# Reshaping a minibinder for a Romboutsia phage tail assembly protein

The target is a phage tail assembly protein from Romboutsia, or possibly one domain of it.

Target sequence: MNENKEVIEIEVIEHPNRLKLTKPIMIDGEEKKYIDYNTDNLTGGSIEKAIQSLQQRQMVVITPELDTPFHAHLFAIASGLDYTDIQRLSMKDYVAATGIIRDFFID

Starting minibinder: DYIARLIIRLAGMSEEEQDRVLEEAFGPGTEEYRYMRRFLRSERGIRLSIYAYEFDLRDPNLSEEDRREIRAMIRSLRELLRRLLAQQ

In silico complex, binder last:
Amino acid sequence: MNENKEVIEIEVIEHPNRLKLTKPIMIDGEEKKYIDYNTDNLTGGSIEKAIQSLQQRQMVVITPELDTPFHAHLFAIASGLDYTDIQRLSMKDYVAATGIIRDFFID
Amino acid sequence: DYIARLIIRLAGMSEEEQDRVLEEAFGPGTEEYRYMRRFLRSERGIRLSIYAYEFDLRDPNLSEEDRREIRAMIRSLRELLRRLLAQQ
């Protein structure tokens, strides 16, 4: 008798704006396995703040459509974290976080 | 800056020529190619980039060379936007 019965489980996810980390990080003494973000919180003021923060580090945003540090600052704002927390993400998680911002810009 | 010069070149080109230039620069099937192709066709992306460049120009510490490059980028992006809107 062949056992080829599969039950398709439908999982309802209540966190559509959540980045699951492949490598958790410590933020303020708490291990974070996820980062919740809300791109609806981004405004023109968020762009200005991100540019000003980069200017304080003597960096000019020459190509904002591709500038990864600029996108990382915006993700930090959208998630309520510090830019340095985003810098500590694994490479895979960092690419995912900045990719969320890039998709927001061109959608 | 290579990316800035690329966008300036692309601004006056047809979509077919833009695709050929992007394929030469990044290779077909690369994420860079796909992203840039989408960006050139994104009214939202172009408008947000123009806004960011215009804010950059408010920095009194920019060199004259950076100012010229940023203004050239804004002009090119406005041309892309104008052409995109005319096709709708």

All structures and binding effects described here are computed predictions, not experimental measurements.

## Round 1: S42N + F55Y

The binder's loop residue S42 hydrogen-bonds to the backbone of target I106, while F55, on helix 4, lies against target E48, I51 and Q52. In the S42N + F55Y variant, the predicted interaction is weakened. The model cannot place the binder reliably, so contacts offer no explanation.

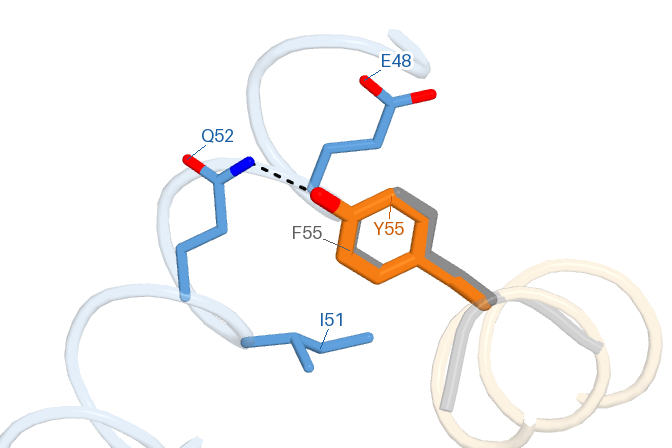
F55Y with target E48, I51 and Q52, showing the old side chain in gray, the new in orange and target residues in blue. Each close-up shows one of several predicted models, with close polar atoms joined by dashes; the discussion ignores those that don't recur across predictions.

## Round 2: D1I + Y35R

Binder D1 grazes target I62 and T63. Y35, on helix 3, contacts target E65, L66, R102 and I106 and hydrogen-bonds to the E65 backbone. D1I + Y35R makes predicted binding weaker. No dependable pose emerges. Losing the well-packed ring is the likelier cause, though D1I may contribute.

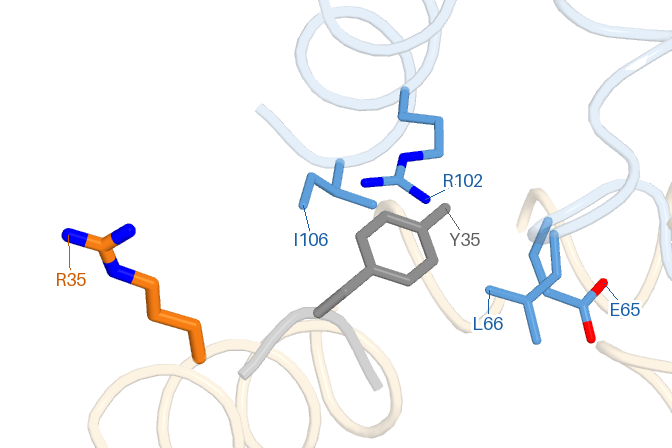
Y35R overlaid on the earlier design's pose, with target E65, L66, R102 and I106.

## Round 3: L48Y + A52L

On binder helix 4, L48 rests on target F105 and A52 on target P64. The change is predicted to hurt binding. Again the placement is uncertain; enlarging side chains a helical turn apart may crowd this face.

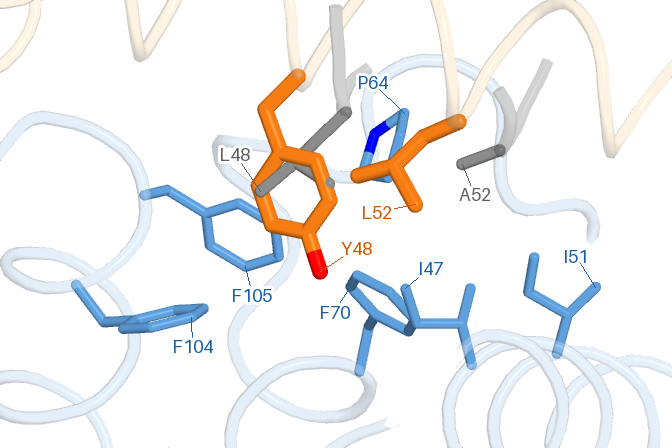
A52L and L48Y with target I47, I51, P64, F70, F104 and F105.

## Round 4: F55Y

This time only binder F55, over target E48, I51 and Q52, changes. Next to the running best, still the starting design, the variant is predicted to bind about equally well and is not kept. Tyrosine holds E48 and I51 but loses Q52. The hydroxyl seems tolerated, which implicates S42N, at least in that pairing, in round 1.

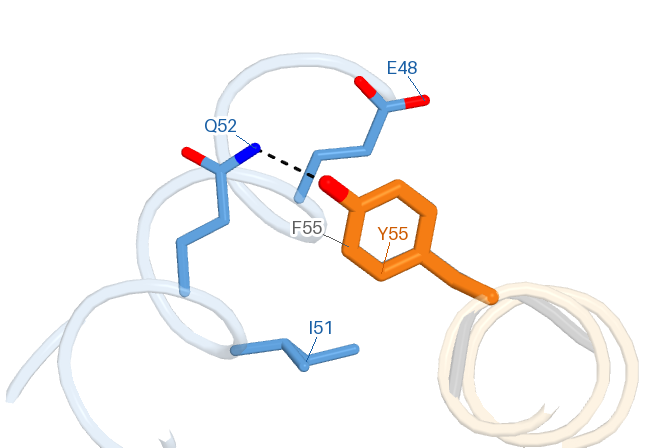
F55Y with target E48, I51 and Q52.

## Round 5: M36Q + F55Y + D56T

F55Y now accompanies substitutions at binder M36, which leans on target L66, and D56, which skims target I51, Q55 and V61. Predicted affinity improves, and this becomes the running best.

Y55 keeps the phenylalanine's packing and hydrogen-bonds to target Q52, while Q36 and T56 touch only lightly. Binder Y35 gains a bond to the target R102 backbone and L48 reaches target F104, although G45 loses its backbone bond to target F105. Since F55Y alone was neutral, the gain presumably needs at least one companion.

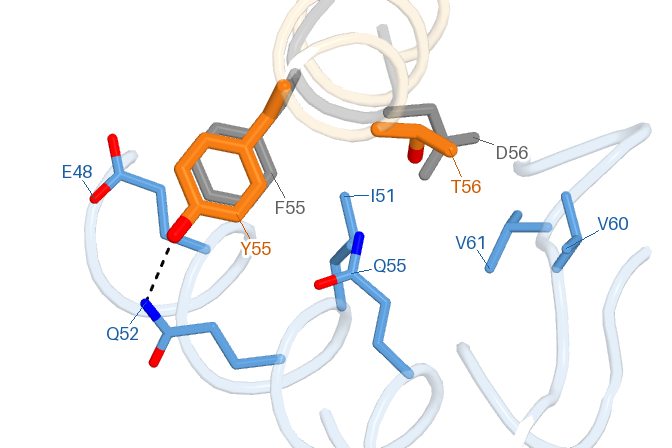
F55Y and D56T with target E48, I51, Q52, Q55, V60 and V61.

## Round 6: L48F + A52I + D59G

Binder L48 now sits against target I47, F104 and F105, A52 against P64, and the loop residue D59 against Q55. In this variant, the modelled interaction is greatly weakened.

I52 spreads onto target I47, I51, F70 and F105, but F48 retains only F105, and G59 scarcely reaches Q55. Binder Y51 also leaves target G44. As in round 3, extra bulk at 48 and 52 may unseat the helix, though the glycine could share the blame.

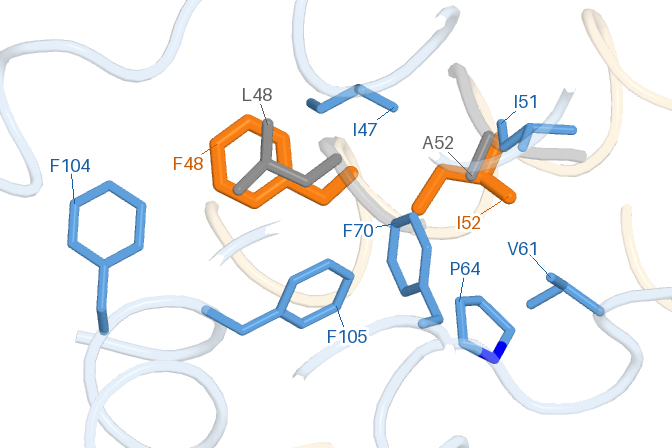
A52I and L48F with target I47, I51, V61, P64, F70, F104 and F105.

## Round 7: R38E

R38, on binder helix 3, lies along target I106. R38E makes predicted binding much weaker. The complex has no reliable pose, but charge reversal beside the target's acidic D107 is a plausible reason.

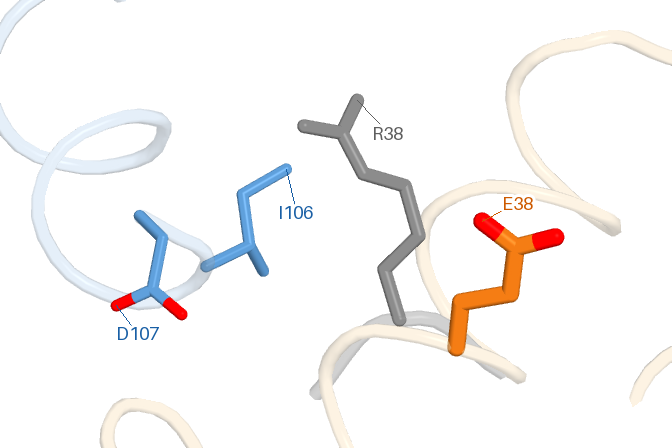
R38E overlaid on the earlier design's pose, with target I106 and D107.

## Round 8: S42N + L48M

In the running best, binder S42 touches target I106 and bonds to the F105 backbone, while L48 contacts target I47, F104 and F105. The change is predicted to help binding greatly, and both substitutions are carried forward.

N42 hydrogen-bonds to the backbone of target I106 and D107, and binder R38 and R44 gain backbone bonds to I106 and D107, respectively. M48 keeps leucine's partners, perhaps fitting more easily because it is unbranched. Neither substitution is isolated, and round 1 suggests that asparagine's value depends on its surroundings.

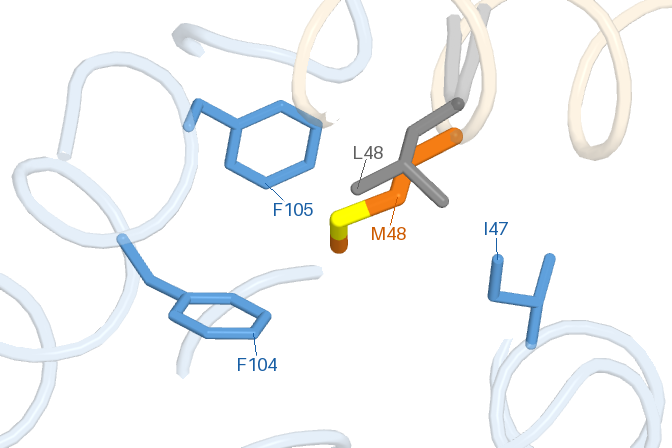
L48M with target I47, F104 and F105.

## Round 9: I3R + Y35D + L62V

Binder I3, on helix 1, touches target T63 and L66, and loop residue L62 touches target V60. Y35 spans target E65, L66, R102 and I106. Next to the running best, the variant is predicted to bind far worse.

R3 keeps only L66, while V62 still meets V60. D35 forms a salt bridge with R102 and touches I106, but gives up tyrosine's other packing and backbone bonds. That loss is a likely contributor.

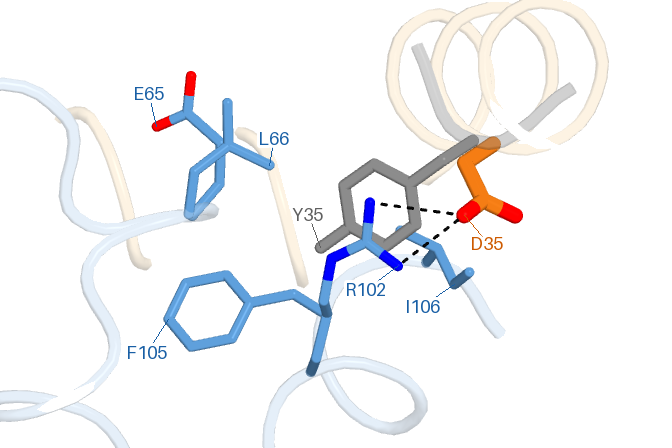
Y35D with target E65, L66, R102, F105 and I106.

## Round 10: R44A

R44, on binder helix 4, packs against target F104, bonds to the backbone of F104 and D107, and forms a salt bridge with D107. With R44A, predicted affinity worsens sharply. Alanine makes no lasting contact, and binder M48 slips off target I47. Arginine's reach and charge apparently help secure the target's C-terminal end.

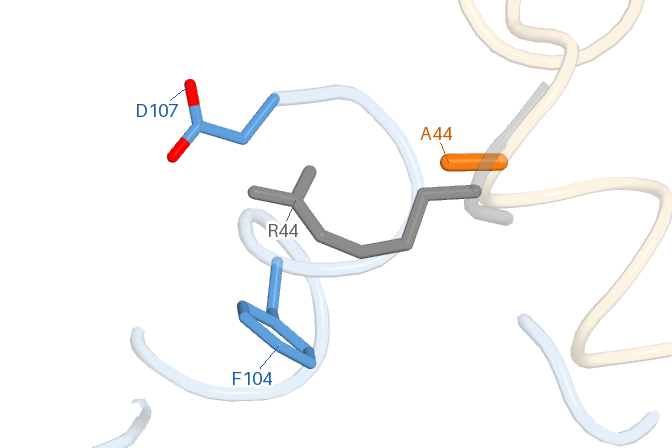
R44A with target F104 and D107.

## Round 11: Y35D + S49W

Binder Y35 bonds to the backbone of target E65 and R102, and S49, on helix 4, sits against target P64. In this variant, the predicted interaction is severely weakened. No trustworthy pose results. Removing the tyrosine could suffice, and tryptophan may also be too large for serine's place.

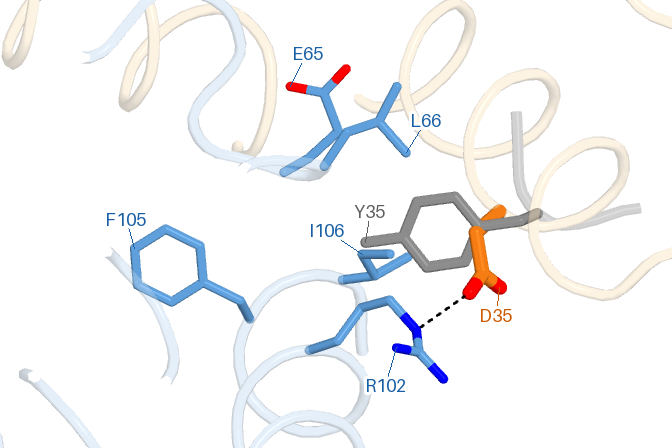
Y35D with target E65, L66, R102, F105 and I106.

## Round 12: L62F + D66N + E69D

Binder L62 contacts target V60. On helix 5, D66 brushes target V60 and I62, and E69 brushes I62. Together the substitutions make predicted binding weaker. F62 stays on V60, but N66 and D69 lose steady contact, and binder I3 leaves target T63. These peripheral contacts may matter, though no single cause stands out.

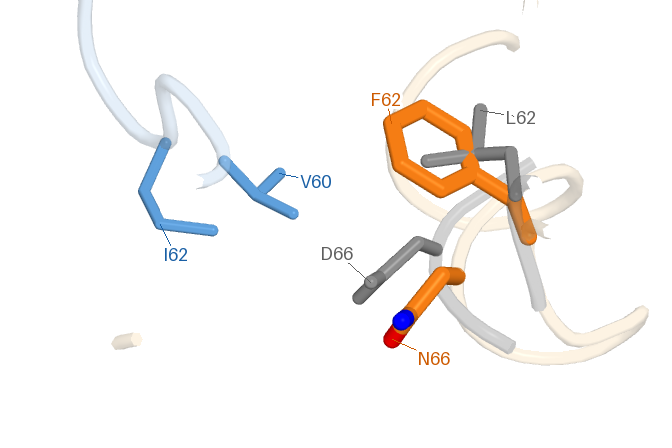
L62F and D66N with target V60 and I62.

## Round 13: G45I

G45, on binder helix 4, makes only glancing contact with target F105. The G45I change is predicted to hurt binding badly. The model finds no convincing arrangement, perhaps because this close approach leaves little room for a side chain.

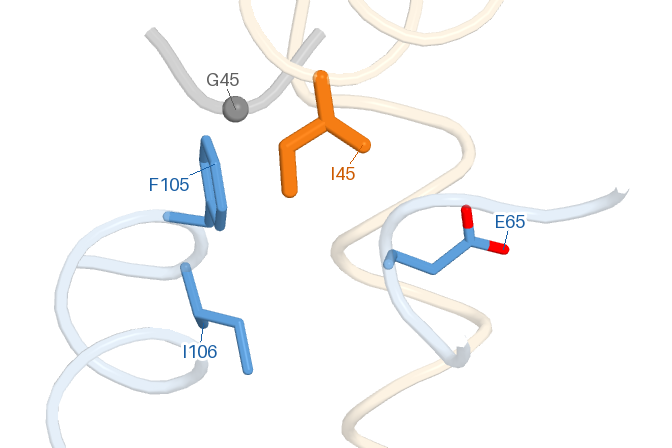
G45I with target E65, F105 and I106.

## Round 14: G45H

The same binder glycine, next to target F105, now becomes histidine. Against the running best, the variant is expected to bind far worse. Its pose is also unresolved. A polar ring and a branched hydrophobe both fare poorly, pointing to size as the problem.

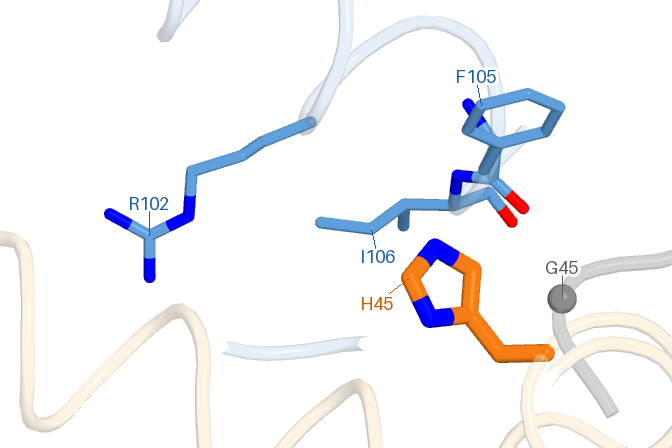
G45H with target R102, F105 and I106.

## Round 15: Y35E

Binder Y35, nestled among target E65, L66, R102 and I106, is replaced on its own. Predicted affinity drops steeply. Like aspartate, glutamate pairs with R102 and touches I106 but loses the remaining packing and backbone bonds. This isolated substitution suggests that a salt bridge cannot replace tyrosine's ring and hydrogen bonding.

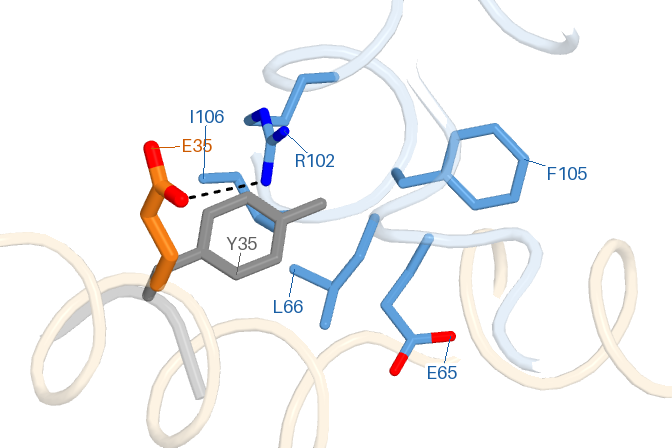
Y35E with target E65, L66, R102, F105 and I106.

## Round 16: Y53H

Y53, on binder helix 4, lies against target I62 and P64 and hydrogen-bonds to the I62 backbone. In the Y53H variant, the predicted interaction is strengthened, making it the running best.

Histidine preserves those contacts, while binder D66 settles onto target V60 and E69 onto target I62. The smaller ring may let helix 5 approach more closely.

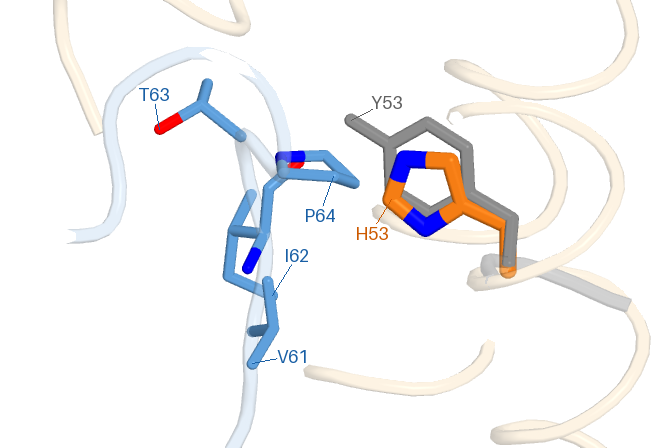
Y53H with target V61, I62, T63 and P64.

## The final design

The best design overall carries M36Q + S42N + L48M + Y53H + F55Y + D56T. It has a confidently modelled interface and is predicted to bind far better than the start.

Final sequence: DYIARLIIRLAGMSEEEQDRVLEEAFGPGTEEYRYQRRFLRNERGIRMSIYAHEYTLRDPNLSEEDRREIRAMIRSLRELLRRLLAQQ

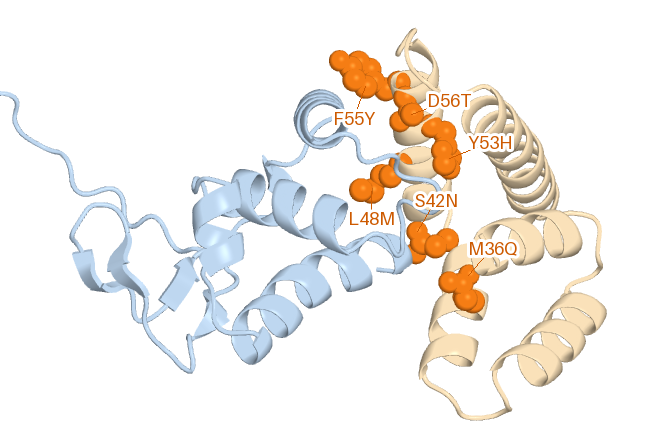
The final complex, with the target pale blue, the binder pale orange and side chains that differ from the start as orange spheres.

## What this target wants

The predictions favor a binder that grips the target's C-terminal stretch, R102 to D107, through packing and backbone hydrogen bonds. Binder Y35, R38 and R44 have the clearest support: an aromatic hydrogen-bond donor at 35 and long, positive side chains at 38 and 44. N42 is favored together with a flexible hydrophobe, M48, against target I47, F104 and F105.

Along helix 4, the models prefer glycine at 45, probably small residues at 49 and 52 beside target P64, and a compact hydrogen-bonding ring at 53. The tyrosines at 51 and 55 cover the target helix from G44 to Q52, though Y55 brings no gain alone.

The predictions disfavor charged residues at binder position 35, an acid at 38, truncation at 44 and bulk at 45. Aromatics at 48 paired with larger residues at 52 also fare poorly, even where the larger side chain reaches more of the target.